Biochemist: How does a nanobody grip a site where greasy side chains sit among carboxylates that need polar partners? Our target is a DUF1330 domain-containing protein from Pseudomonadota.

Target: MSGYFIVRCEYFDEEEYRAYAKLAADAVKTFNGNFLVTGKGAQNQQESGCLPKTVVVKFNSYQDALSCYQSDLYKKALNFIEKSSDRDFVIVEGLD

Starting nanobody: QVQLQESGGGLVQPGGSLRLSCAASGSVFRFSAVGWYRQAPGKQREPVAISRSTSGPVYAEPVKGRFTISRDNAQNKVYLQMNSLKPEDTAVYYCWLRDYPTGESSWGQGTQVTVSS

Folding the sequences together gives this model.
């Protein structure tokens, strides 16, 4: 069964975000993840919620998604945005 | 247009306490990050404490355990309780808001905090 990152987010510091994004992309690639949605596309908020960006990454398995997030490289990436982001980050199992 | 007004700065002795307050108009805090930055003479403005809408508050490492941020979304006010103040905390403290719907940041005019014997 596939695994997914589903992230609602905002970032307050451009330099820290760029540093995070580079390492996060490397970690996603290492675990064979594919970005399906990035924060650059249109988003139209229909109900409650306030975070203005959405990111979706698909992995071949739920375990691959968990392993990516828990990897040393991803943890290093997260340190860059520890104080400059507001995020609702969930990892879920898909049906495919 | 969001307008931010700080109060509560002043002169205190090392080890003392101050409580900063910031009132906002033209914004709904529930859909925003709100908090405090500071700028010491000759240094760049740096984050001190930020109250986030979804995640919990964050603190700069030098102030952890000594400063506490709180917000009142109903009154659009954010507070910074500063305890165990040190001379290194001397700076102008700025209220800051990031409006999530627009992605725009707003700043107050600043309030001076001076920690000196």

Structural biologist: It has to cover the target's Phe12, Cys50 and Leu51 while satisfying Glu10 and Asp86. None of these binders has been made or assayed; all structures and binding effects are predictions. Numbering is sequential along each chain.

Biochemist: With the start as our template, what does T54D/Y100L do?

Structural biologist: Thr54 in CDR2 touches the target's Leu51, and Tyr100 in CDR3 lies against its Glu10, Phe12, Cys50, Leu51, Pro52 and Asp86. Both hydrogen-bond to Asp86, Thr54 through its backbone. The mutant greatly underperforms in silico, with no reliable pose. Charge repulsion or losing the ring could be responsible.

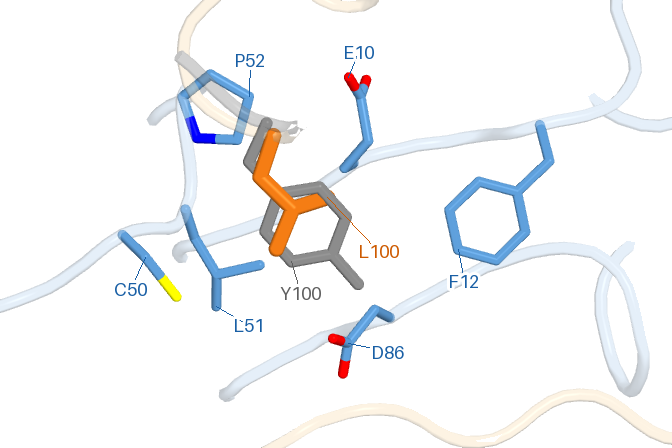
Y100L overlaid on the earlier pose, with the old side chain gray, the new orange, and target residues, including Phe12 and Asp86, blue. Each close-up shows one of several predicted models, with close polar atoms joined by dashes; the text counts only contacts that most of the models share.

Biochemist: And R98I?

Structural biologist: Arg98 in CDR3 forms a salt bridge with target Glu10 and rests on Phe12, though near Lys53. The swap is predicted to impair binding severely. No convincing complex emerges, plausibly because isoleucine cannot pair with the carboxylate.

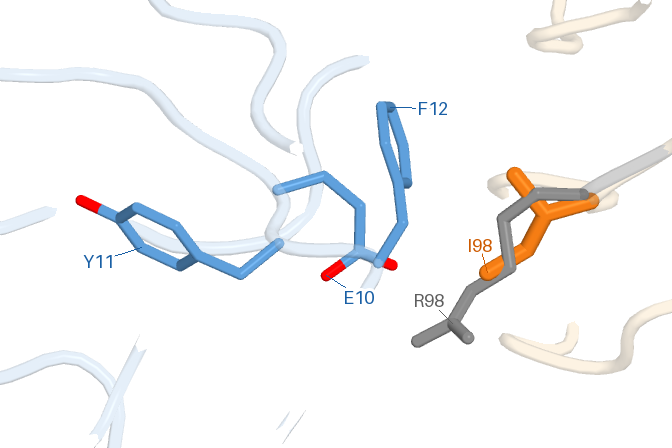
R98I overlaid on the earlier pose, beside target Glu10, Tyr11 and Phe12.

Biochemist: What about S53P?

Structural biologist: Ser53 in CDR2 makes a backbone hydrogen bond to target Asp86. Proline is expected to reduce affinity sharply, and the pose becomes uncertain. Its rigid backbone may fit poorly in this particular sequence.

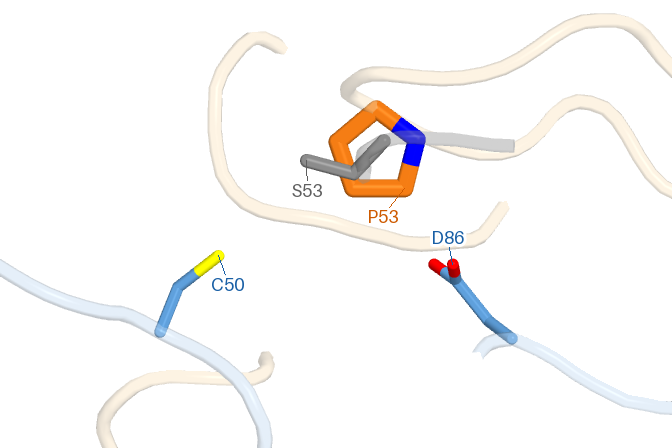
S53P beside target Cys50 and Asp86.

Biochemist: Next door, T54V?

Structural biologist: Thr54 has that Leu51 contact and backbone bond to Asp86. This mutant far outperforms the start in silico and becomes the template. Valine keeps both and also packs against Asp86. Replacing a hydroxyl with a methyl probably suits the target's leucine.

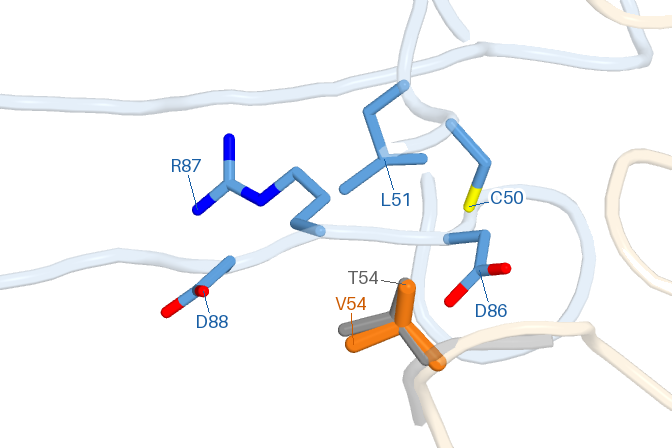
T54V with target Leu51, Asp86 and Arg87.

Biochemist: How does A33P fare?

Structural biologist: Ala33 in CDR1 sits against target Phe12. Proline is predicted to diminish binding greatly, leaving no dependable pose. It may distort the backbone beside that ring.

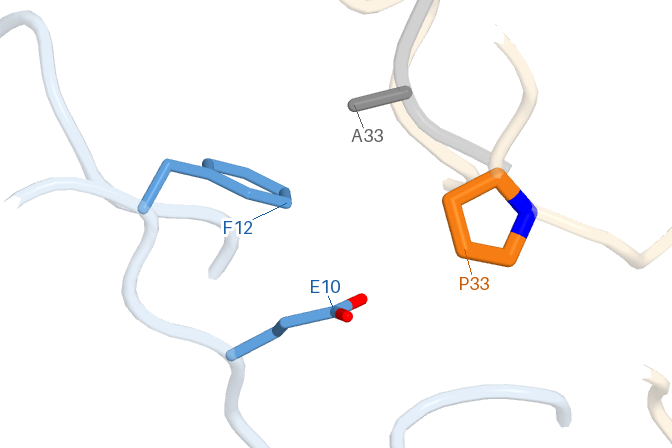
A33P near target Glu10 and Phe12.

Biochemist: And S53I?

Structural biologist: Ser53 offers only its backbone bond to Asp86. Isoleucine is predicted to improve binding and joins the template. The bond stays, and added hydrophobic contact with target Cys50 likely explains the gain.

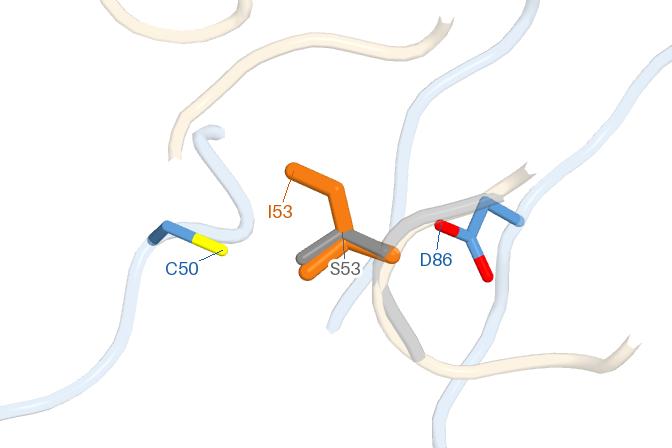
S53I beside target Cys50 and Asp86.

Biochemist: What happens with I50F?

Structural biologist: The binder's Ile50, in CDR2, leans on target Phe12. The mutant underperforms in silico. Phenylalanine loses that contact and merely grazes target Lys83, suggesting that the larger ring fits poorly.

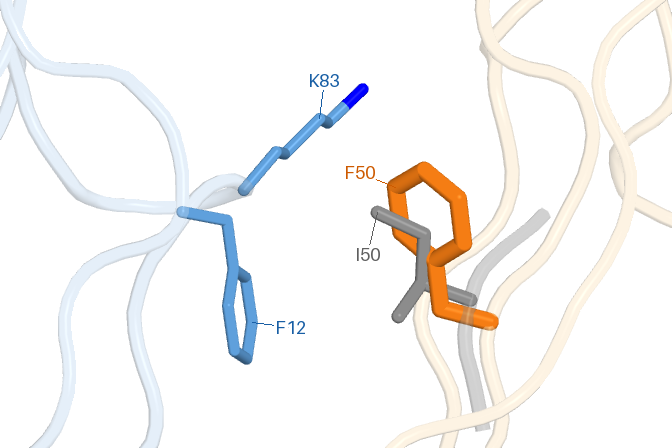
I50F with target Phe12 and Lys83.

Biochemist: What about R30S/I53L?

Structural biologist: Arg30 in CDR1 has no persistent target contact, while Ile53 meets Cys50 and Asp86. The pair is expected to reduce affinity substantially. Leu53 keeps those contacts and Ser30 makes none, but binder Tyr59 loses its backbone bond to target Lys83. The contacts don't reveal which swap is responsible.

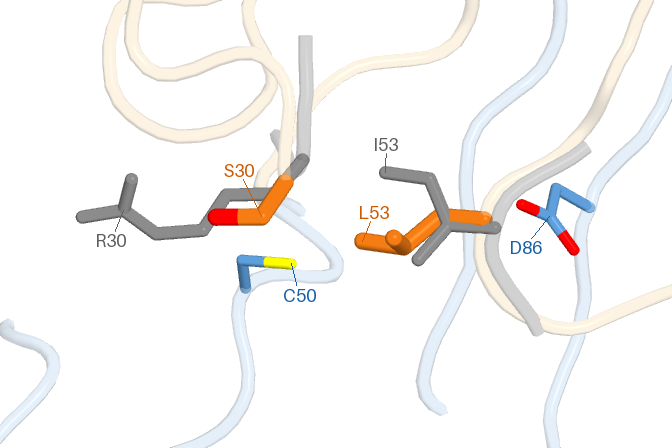
R30S/I53L with target Cys50 and Asp86.

Biochemist: And Y100M?

Structural biologist: Tyr100 spans the target's hydrophobic patch and hydrogen-bonds to Asp86. Methionine is predicted to impair binding. It still touches Glu10, Phe12, Cys50 and Asp86, but loses Leu51, Pro52 and the hydrogen bond, so both breadth and hydroxyl probably matter.

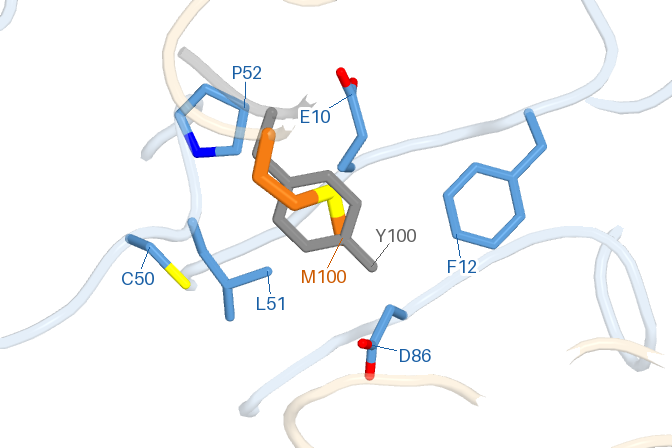
Y100M among target Phe12, Leu51, Pro52 and Asp86.

Biochemist: What does S105E do?

Structural biologist: Ser105 in CDR3 has no regular partner on the target. Predicted binding is essentially unchanged, so the template stays. Glutamate only brushes target Phe12, apparently too lightly to matter.

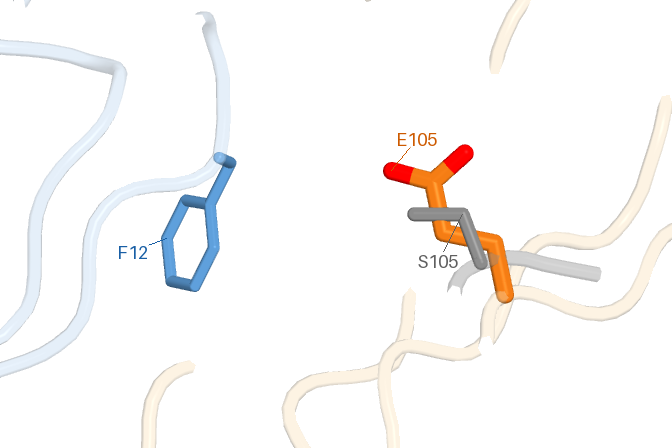
S105E near target Phe12.

Biochemist: And S55R?

Structural biologist: Ser55 in CDR2 hydrogen-bonds to target Asp86 through both backbone and side chain. Arginine is predicted to diminish binding. It keeps the backbone bond and forms a salt bridge with target Glu82, but lies against the positive Arg87. Binder Arg52 and Val54 gain contacts, while Ile50 loses Phe12. Losing serine's hydroxyl may outweigh the gains.

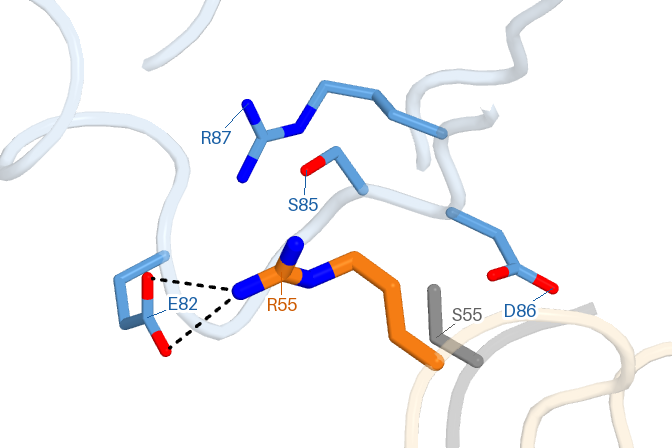
S55R with target Glu82, Asp86 and Arg87.

Biochemist: How about Y100T?

Structural biologist: Tyr100 links the target's Cys50 loop to Phe12 and Asp86. In silico, this mutant underperforms by a wide margin. Threonine retains the loop and hydrogen-bonds to Glu10, but seems too short to reach Phe12 and Asp86 as well.

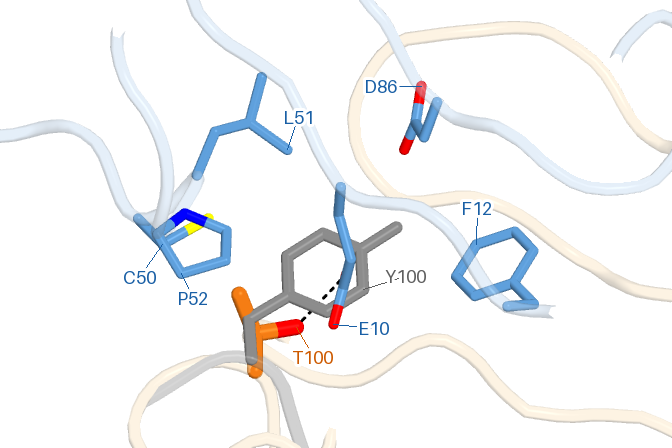
Y100T among target Glu10, Phe12, Cys50 and Asp86.

Biochemist: And R52Y?

Structural biologist: Arg52 in CDR2 lies against target Phe12 and Asp86 and hydrogen-bonds to the backbone of Ser85. Tyrosine is expected to reduce affinity greatly. No pose is trustworthy, perhaps because a stiff ring cannot reproduce arginine's reach and bonding.

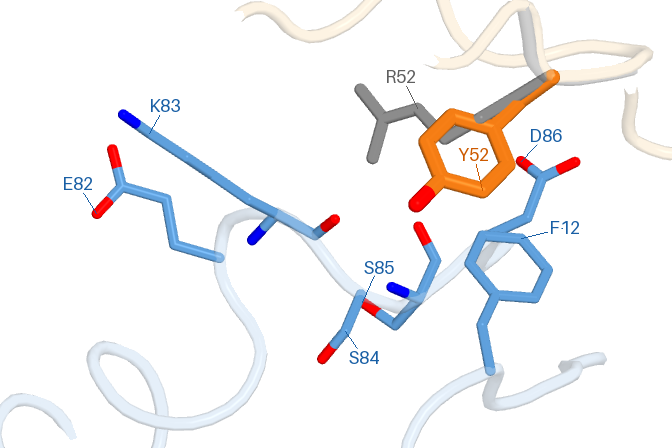
R52Y overlaid on the earlier pose, near target Phe12, Ser85 and Asp86.

Biochemist: What about R52F?

Structural biologist: It replaces the same arginine, bonded to Ser85, and is predicted to impair binding severely. The ring touches target Phe12, Ser85 and Asp86 but cannot donate that bond. Binder Val54 and Ser55 gain contacts with Arg87, yet Ser55's side chain loses Asp86, Ile50 loses Phe12, and Arg98 loses its bond to target Tyr11's backbone. Arginine seems to organize this network.

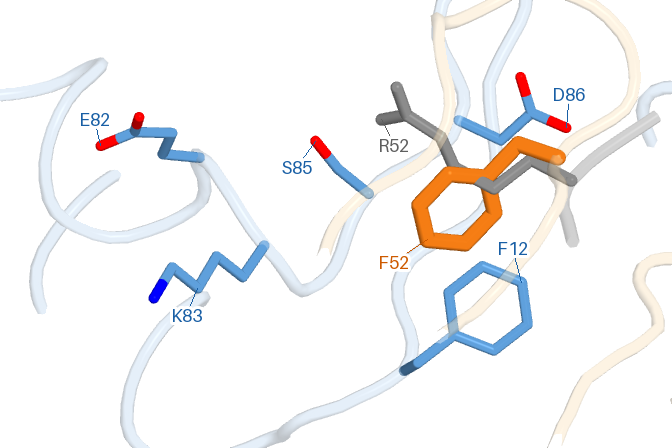
R52F near target Phe12, Ser85 and Asp86.

Biochemist: And S55R/Y100Q?

Structural biologist: Both original side chains hydrogen-bond to target Asp86, and tyrosine also covers the hydrophobic patch. The mutant heavily underperforms in silico, without a credible pose. Removing two partners of Asp86 is a plausible cause.

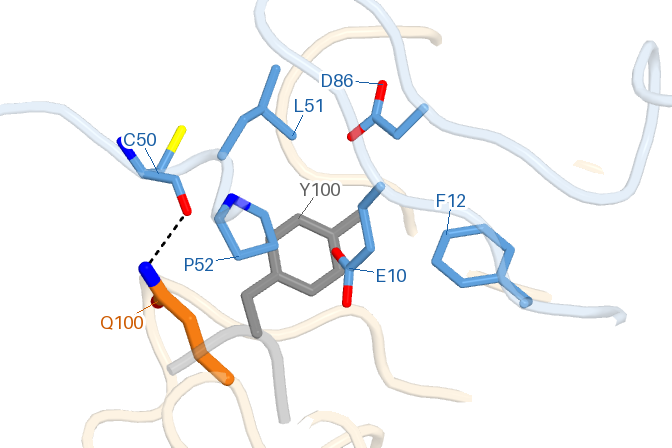
Y100Q among target Phe12, Cys50 and Asp86.

Biochemist: How does Y100K fare?

Structural biologist: Tyr100 touches both target acids, Glu10 and Asp86, along with the hydrophobic patch. Lysine is predicted to diminish binding sharply. It retains only Cys50 and forms no salt bridge, so charge apparently cannot replace the ring.

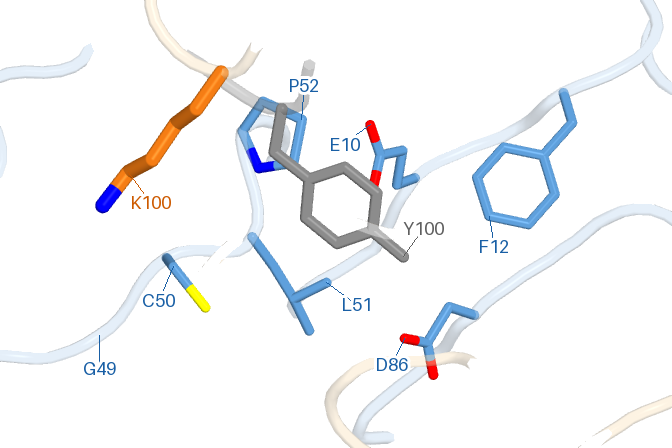
Y100K among target Glu10, Cys50 and Asp86.

Biochemist: And I53P/S105D?

Structural biologist: Ile53 touches target Cys50 and bonds to Asp86 through its backbone, while Ser105 has no lasting contact. The pair is expected to enhance affinity and becomes the template. Pro53 keeps Cys50 but loses the bond, Asp105 finds no partner, and binder Arg98 no longer sits near target Lys53. Relieved repulsion or a stiffer loop might help, but neither swap can be credited alone. Proline's earlier setback came with Thr54 and Ser105, so context seems to matter.

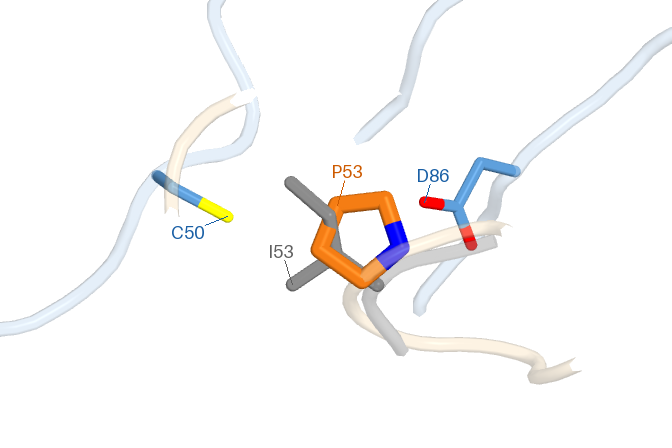
I53P beside target Cys50 and Asp86.

Biochemist: What does S55R do on this template?

Structural biologist: Ser55 still holds target Asp86 by backbone and hydroxyl. The mutant underperforms in silico. Arginine keeps the backbone bond and touches Arg87, which probably doesn't repay the lost hydroxyl.

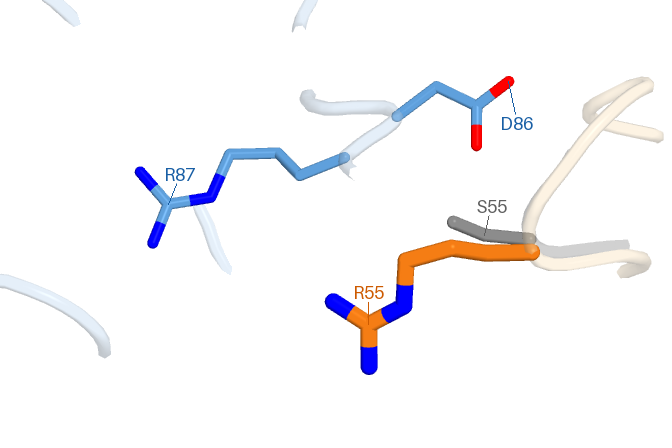
S55R with target Asp86 and Arg87.

Biochemist: And V54A/S55R?

Structural biologist: Val54 rests against target Leu51 and Asp86, and both binder residues hydrogen-bond to Asp86. Together the swaps are predicted to impair binding greatly. The backbone bonds survive, but Ala54 packs only against Leu51, Arg55 meets Asp86 and the like-charged Arg87, and Ile50 loses Phe12. The drop exceeds that for S55R alone, suggesting that valine's bulk matters.

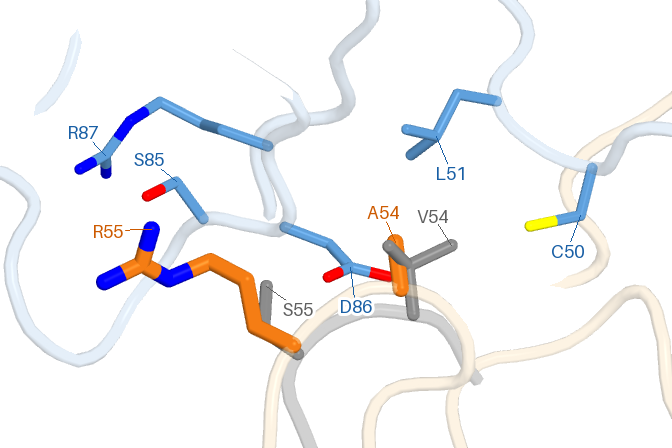
V54A/S55R with target Leu51, Asp86 and Arg87.

Biochemist: Which design comes out best?

Structural biologist: The template carrying S53P/T54V/S105D, which far outperforms the start in silico and has a confidently predicted interface: QVQLQESGGGLVQPGGSLRLSCAASGSVFRFSAVGWYRQAPGKQREPVAISRPVSGPVYAEPVKGRFTISRDNAQNKVYLQMNSLKPEDTAVYYCWLRDYPTGEDSWGQGTQVTVSS

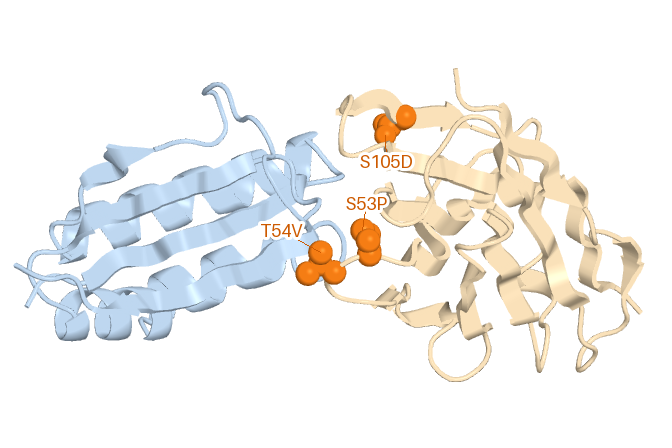
The whole final complex, with the target pale blue, the binder pale orange, and side chains differing from the start as orange spheres.

Biochemist: So what does this target want from a binder?

Structural biologist: The predictions favor hydrophobic cover combined with well-placed polar partners. In CDR3, Tyr100 supplies a broad ring and a hydroxyl for target Asp86, while Arg98 pairs with Glu10. In CDR2, they favor Arg52 for the backbone of target Ser85, a compact nonpolar Val54 against Leu51, and a small hydrogen-bonding Ser55 beside Asp86. Position 53 can cover Cys50 with isoleucine or, alongside Val54 and Asp105, proline. The binder's Ala33, Ile50 and Trp96 surround target Phe12.

They disfavor proline at 33, phenylalanine at 50, aromatic rings at 52, arginine at 55, isoleucine at 98, and every tried replacement of Tyr100.